Side-chain swaps in a minibinder against a YorD domain protein

The starting design is an 84-residue minibinder that lays its fourth strand alongside a strand of the target, with its helices reaching nearby loops and a target helix. The target is a bacteriophage SP-beta YorD domain-containing protein from Enterococcus, possibly just one domain of it. Every structure and every effect on binding here comes from computation, not experiment.

Target sequence: MEIWVSVDKNGFLDGYSLNEQPDQIKVEVEKIPADFTNWKLEGSKLVHDPENAPIVEGGLTETELLREENEKLKKELEVTKEDLANTQLGLAEVYEIVLGGEI

Starting binder: SYLVEEVIKKALEAVKEYLKTGKAKILEARDKGGIKIEVYYIDNILVLKFYKGDKYVQEIQKKAKTIKEIKKNVRKYVEFFLNQ

Co-folded model of the target and the binder:
Amino acid sequence: MEIWVSVDKNGFLDGYSLNEQPDQIKVEVEKIPADFTNWKLEGSKLVHDPENAPIVEGGLTETELLREENEKLKKELEVTKEDLANTQLGLAEVYEIVLGGEI
Amino acid sequence: SYLVEEVIKKALEAVKEYLKTGKAKILEARDKGGIKIEVYYIDNILVLKFYKGDKYVQEIQKKAKTIKEIKKNVRKYVEFFLNQ
Repeated sequence: MEIWVSVDKNGFLDGYSLNEQPDQIKVEVEKIPADFTNWKLEGSKLVHDPENAPIVEGGLTETELLREENEKLKKELEVTKEDLANTQLGLAEVYEIVLGGEI
Repeated sequence: SYLVEEVIKKALEAVKEYLKTGKAKILEARDKGGIKIEVYYIDNILVLKFYKGDKYVQEIQKKAKTIKEIKKNVRKYVEFFLNQ
């Protein structure tokens, strides 16, 4: 069967697709490699080489996700602070109309 | 496009769910034209599955370690699919 693959700088698979993609090349395989990151492209063939496969380190995605959430929360806090300030100003105006100017 | 931005949102949600639970959760985005894109994330691998109506027509799995890579890959692959 034919699949399309992309490789990292060391020739190990970093992606596969069932149809053509702009960054992938066609290869012939007997079956889709379930652990595709442990396979490398040598010539026109996939070679199973888990001992030399890149180690997948976690944590970078979590760190970036937390940073993006923090930026979103900071922006929401700024908007909330502005809304609060506008509400406080509105209350002062109502106080002047209803309570301060007559009593 | 609207669908690309929706798939990005679902991909980031899928990353969050995987980091919280250790399990992949399949999320989906749809358009009005009958295109459905399923997305999940497991072990630094982004998975996209494409449907036209009830027909499964494409699958992509791509190593993506960072949020920037996830967004970049989603845009690249979903835009390519939509422009065919």

Binder residues E59, Q61 and K63 pair backbone to backbone with target L18, Y16 and D14. The binder's second helix meets the target's Q21 to D23 loop and its helical residues E64, L65 and E68. Each variant is made from the baseline, meaning the best design so far, and compared with it.

1. This variant swaps L to P at position 12, I to V at 45 and K to N at 63. In the first helix, L12 grazes target E68; in the strands, I45 rests on target F36 and K63 on D14. As for these swaps, predicted binding is essentially unaffected, and the baseline stays. P12 grazes target L65, V45 and N63 keep the old contacts, and binder K62 loses its salt bridge to target D23. The individual effects cannot be separated.

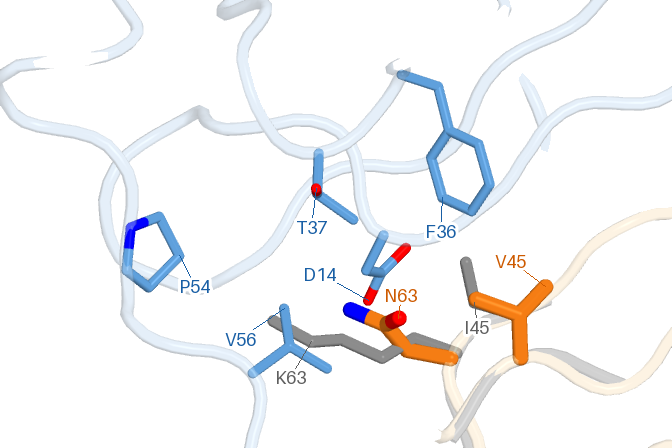
K to N at 63 and I to V at 45 near target D14 and F36, with old side chains gray, new ones orange and target residues blue. Here and below, any dashes link polar atoms that lie close in one sampled model; only those that persist from model to model count as bonds in the text.

2. The swap is K to I at position 63, where lysine pairs with and leans on target D14. In a word, the prediction is better, and I63 enters the baseline. It keeps the backbone pairing and also packs against target F36, T37 and V56, while binder N44 and K65 gain hydrogen bonds to the target backbone. A branched, strand-friendly hydrophobe probably suits this largely nonpolar patch.

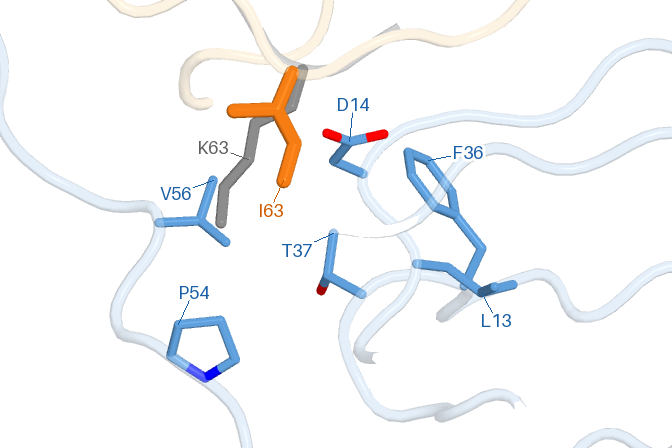
K to I at 63, with target D14, F36, T37 and V56.

3. The swap is I to E at position 70, a second-helix residue that only brushes target T61. Placed in the baseline, it leaves modelled binding about where it was and is not kept. E70 finds no steady partner, and some contacts elsewhere lapse. The position seems peripheral.

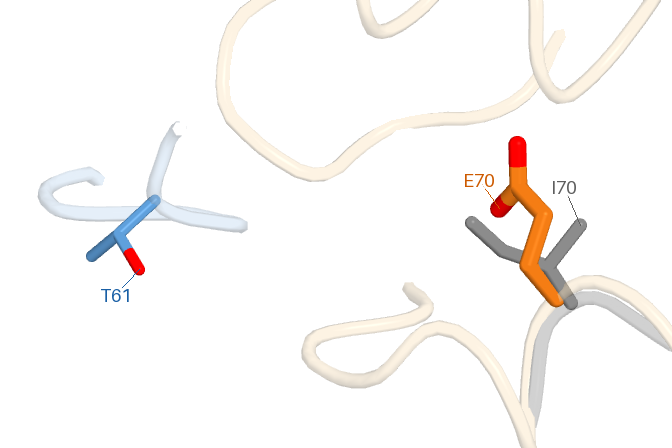
I to E at 70, beside target T61.

4. The swap is I to F at position 60, in the fourth strand, where isoleucine lies against target Q21. With it in the binder, predicted affinity holds, and I60 stays. The ring merely skims target Y16, S17, Q21 and Q24, and binder K62 loses its polar links to target S6 and D14 while gaining contact with G15. The extra bulk apparently finds no pocket.

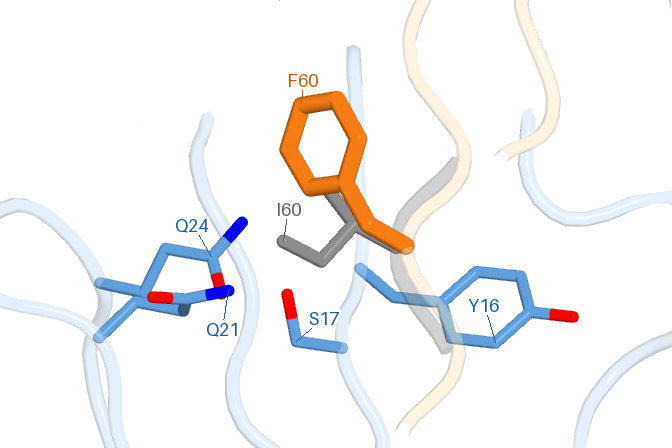
I to F at 60, among target Y16, S17, Q21 and Q24.

5. This variant swaps L to K at position 19, Q to N at 58 and F to Y at 80. Helical L19 touches target E62 and L65, strand residue Q58 hydrogen-bonds to the backbone of target L18 and N19, and helical F80 covers target Q21 and P22. For this combination, computed binding improves, and all three carry forward. N58 and Y80 keep their predecessors' contacts, while K19 only grazes target T61 and L65. The contacts do not explain the gain, and no single swap can take credit.

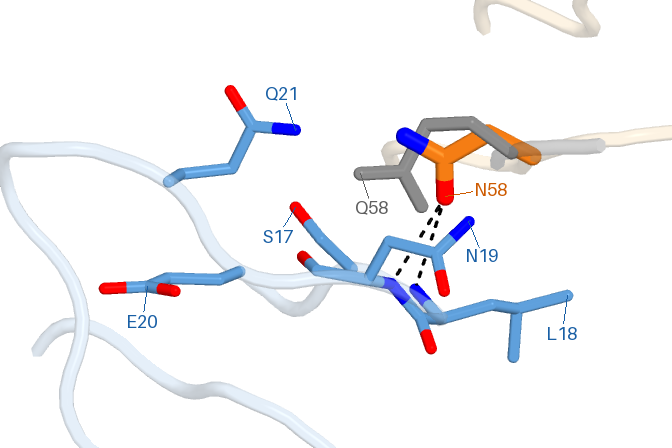
Q to N at 58, along target S17 to Q21.

6. The swap is N to A at position 58, whose amide bonds to the backbone of target L18 and N19. Summed up in a word, the modelled result is worse, so N58 stays. Alanine still touches target N19 but cannot make those hydrogen bonds, which likely accounts for the drop.

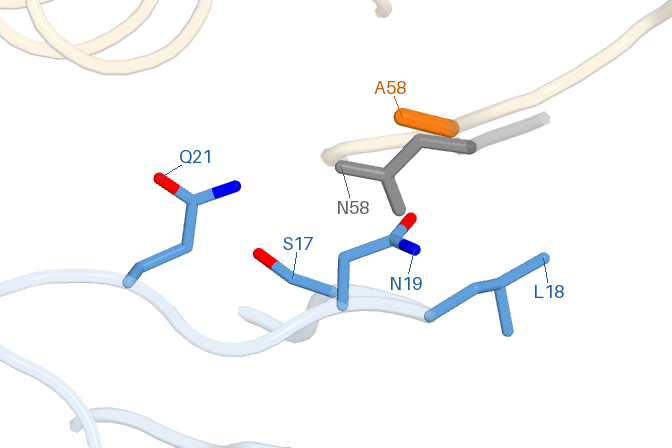
N to A at 58, near target L18 and N19.

7. The swap is E to T at position 79, a second-helix site with no steady target contact. Set into the baseline, it leaves predicted binding much the same and is dropped. Threonine has no partner either, presumably why it matters little.

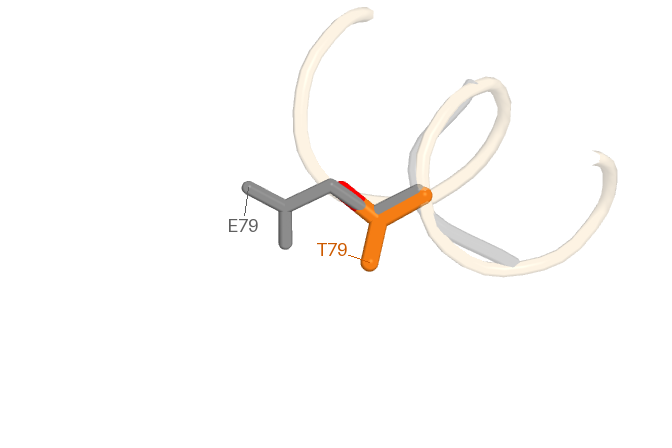
E to T at 79, with no target residue close enough to draw.

8. The swap is Q to I at position 61. Glutamine lies against target Y16 and F36 and hydrogen-bonds to Y16 in addition to their backbone pairing. When isoleucine goes in, expected affinity falls, and Q61 stays. Pairing and packing survive, but the side-chain bond goes, as do binder E59's bond to Y16 and contacts with target V56. This site seems to need a polar group as well as bulk.

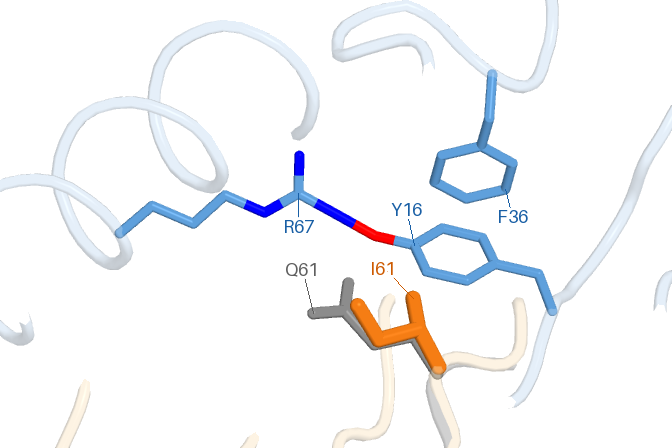
Q to I at 61 near target Y16 and F36, with the old binder laid onto the new pose.

9. The swap is Y to H at position 80, where tyrosine covers target Q21 and P22. On this swap, computed binding is little affected, and Y80 remains. Histidine keeps P22 and bonds to the backbone of target E20, perhaps offsetting the lost Q21 packing.

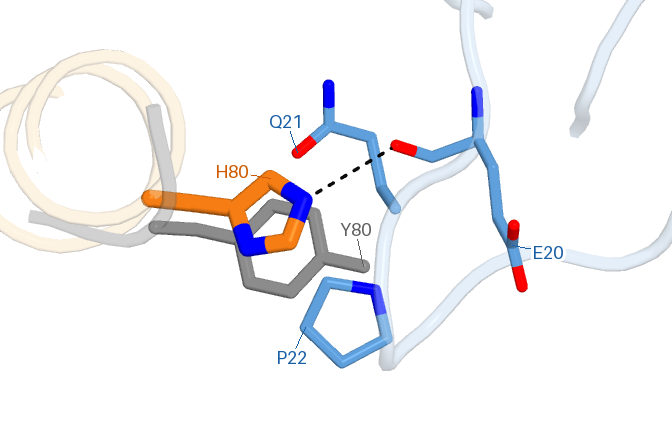
Y to H at 80, with target E20, Q21 and P22.

10. The swap is N to Y at position 44, a loop residue bonded to the backbone of target V56. The one-word prediction is neutral, and N44 stays. Tyrosine lies along target V56 to G58 and bonds to the G58 backbone, while binder Y41 reaches target L60. Added contact with this glycine-containing loop may be worth little because such loops tend to be flexible.

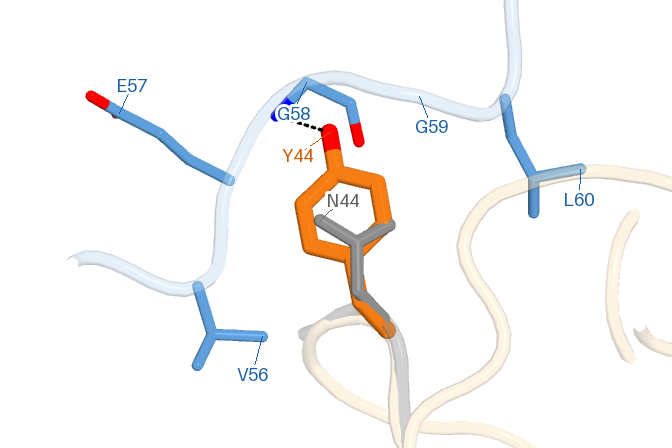
N to Y at 44, beside target V56 to L60.

11. The swap is E to I at position 59, where glutamate pairs with target L18 and hydrogen-bonds to Y16. In the baseline, it leaves modelled binding about level and is not adopted. Isoleucine retains the pairing and packing with L18 but loses the Y16 bond, which suggests that bond is dispensable.

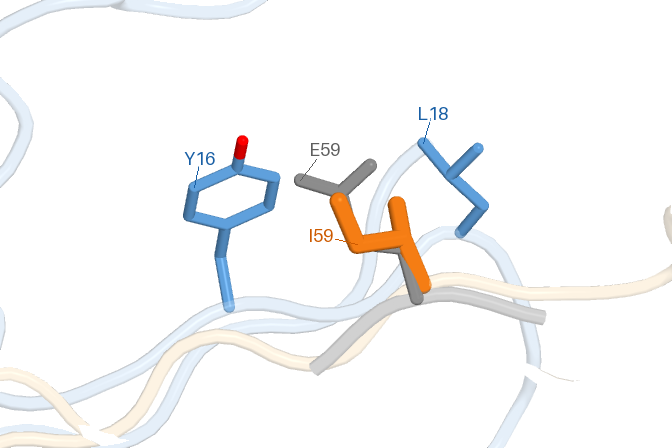
E to I at 59, with target Y16 and L18.

12. The swap is I to T at position 60, where isoleucine now rests on target S17 and Q21. With threonine in the binder, predicted affinity rises, and T60 joins the baseline. Its hydroxyl bonds to both residues, and binder Y80 gains a bond to target E20, though E59 loses its bond to target Y16. Threonine probably matches these polar neighbours while keeping the branched shape that strands favor.

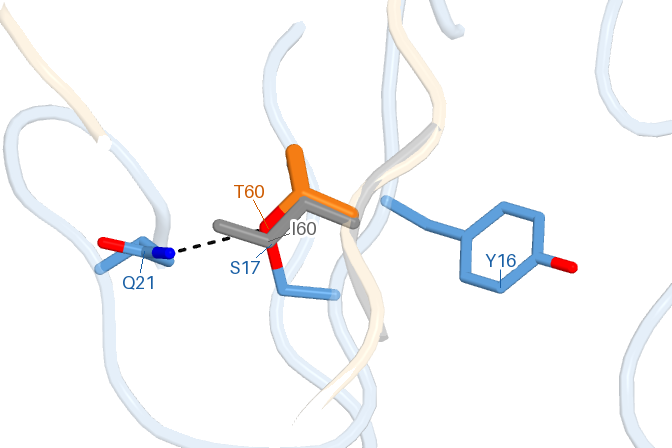
I to T at 60, with target Y16, S17 and Q21.

13. The swap is Y to F at position 77, where the second helix presses on target Q21 and P22. As for this swap, computed binding is practically unaffected, and Y77 stays. Phenylalanine makes the same contacts, so the ring appears to matter more than its hydroxyl.

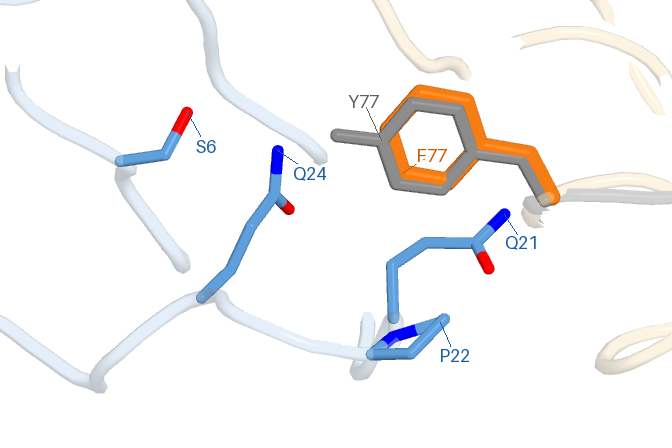
Y to F at 77, near target Q21 and P22.

14. The swap is I to P at position 63, where isoleucine pairs with target D14 and nestles against F36, T37 and V56. In brief, the prediction is far worse, and I63 stays. Proline still touches D14 and F36 but loses T37, V56 and the backbone pairing, although binder K62 gains a bond to the D14 backbone. With no amide hydrogen to donate, proline likely disrupts this end of the paired strands.

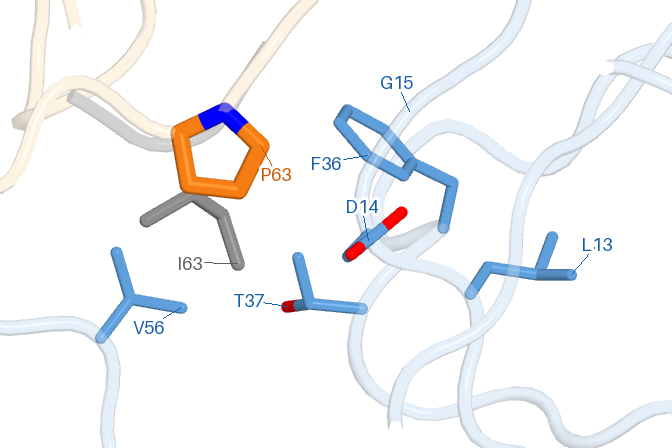
I to P at 63, with target D14, F36, T37 and V56.

15. This variant swaps N to A at position 58, Q to R at 61 and K to A at 62. N58 bonds to target L18 and N19, Q61 engages target Y16 and F36, and K62 bonds to target S6 and forms a salt bridge with D14. Placed in the baseline, the trio shifts predicted binding sharply for the worse and is discarded. R61 preserves glutamine's contacts, but both alanines give up their polar links, and binder V57 and T60 lose bonds too. A58 is already unfavorable alone; removing the lysine plausibly adds to the damage, though its share is not isolated.

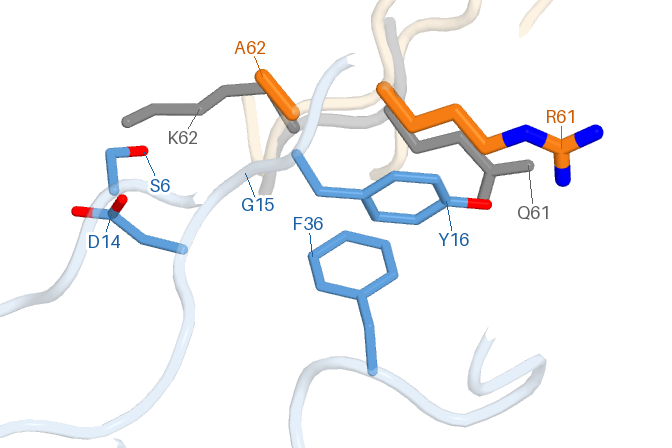
Q to R at 61 and K to A at 62, with target S6, D14, Y16 and F36.

16. The swap is Q to H at position 61, where glutamine bonds to target Y16 and lies against Y16 and F36. When histidine goes in, modelled affinity rises, and H61 is kept. It retains those contacts, while binder N58 gains a bond to the backbone of target E20 and binder Y77 settles against target D23. A flat, polar ring may fit the aromatic neighbours better while still hydrogen-bonding.

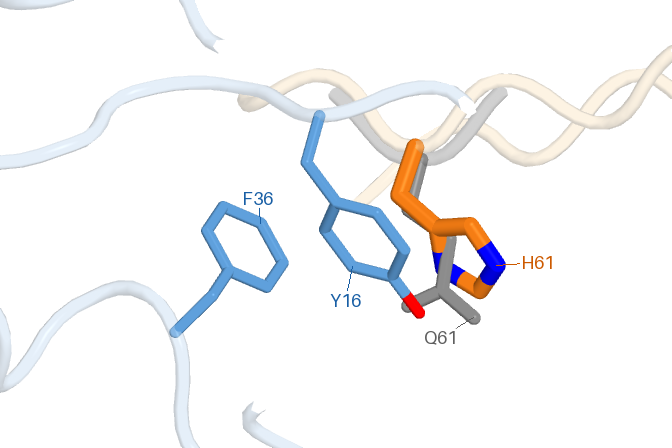
Q to H at 61, with target Y16 and F36.

The best design overall is variant 16, which carries K19, N58, T60, H61, I63 and Y80. Its predicted binding is far better than the starting design's, and its interface is modelled with confidence.

Final binder: SYLVEEVIKKALEAVKEYKKTGKAKILEARDKGGIKIEVYYIDNILVLKFYKGDKYVNETHKIAKTIKEIKKNVRKYVEYFLNQ

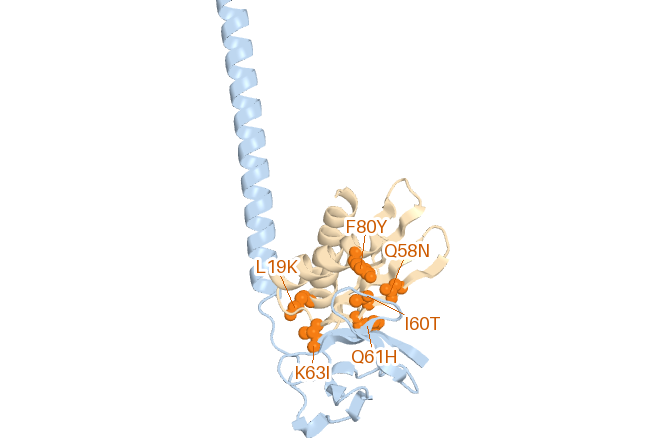
The whole final complex, with the target pale blue, the binder pale orange and side chains that differ from the start as orange spheres.

Against this target, the predictions favor a binder strand whose positions 59, 61 and 63 pair with target L18, Y16 and D14. Along it they favor an amide at 58 for the target's loop backbone, a small hydroxyl side chain at 60 for S17 and Q21, a hydrogen-bonding ring at 61 for Y16 and F36, and a branched hydrophobe at 63 for F36, T37 and V56. Lysine at 62, facing target S6, D14 and D23, looks worth keeping. Rings at binder 77 and 80 cover target P22 and tolerate the similar rings tried, while the swaps at 44, 59, 70 and 79 bring no predicted gain. The models disfavor proline at 63, a purely aliphatic residue such as isoleucine at 61, and trimming the strand's polar side chains to alanine at 58 and probably 62.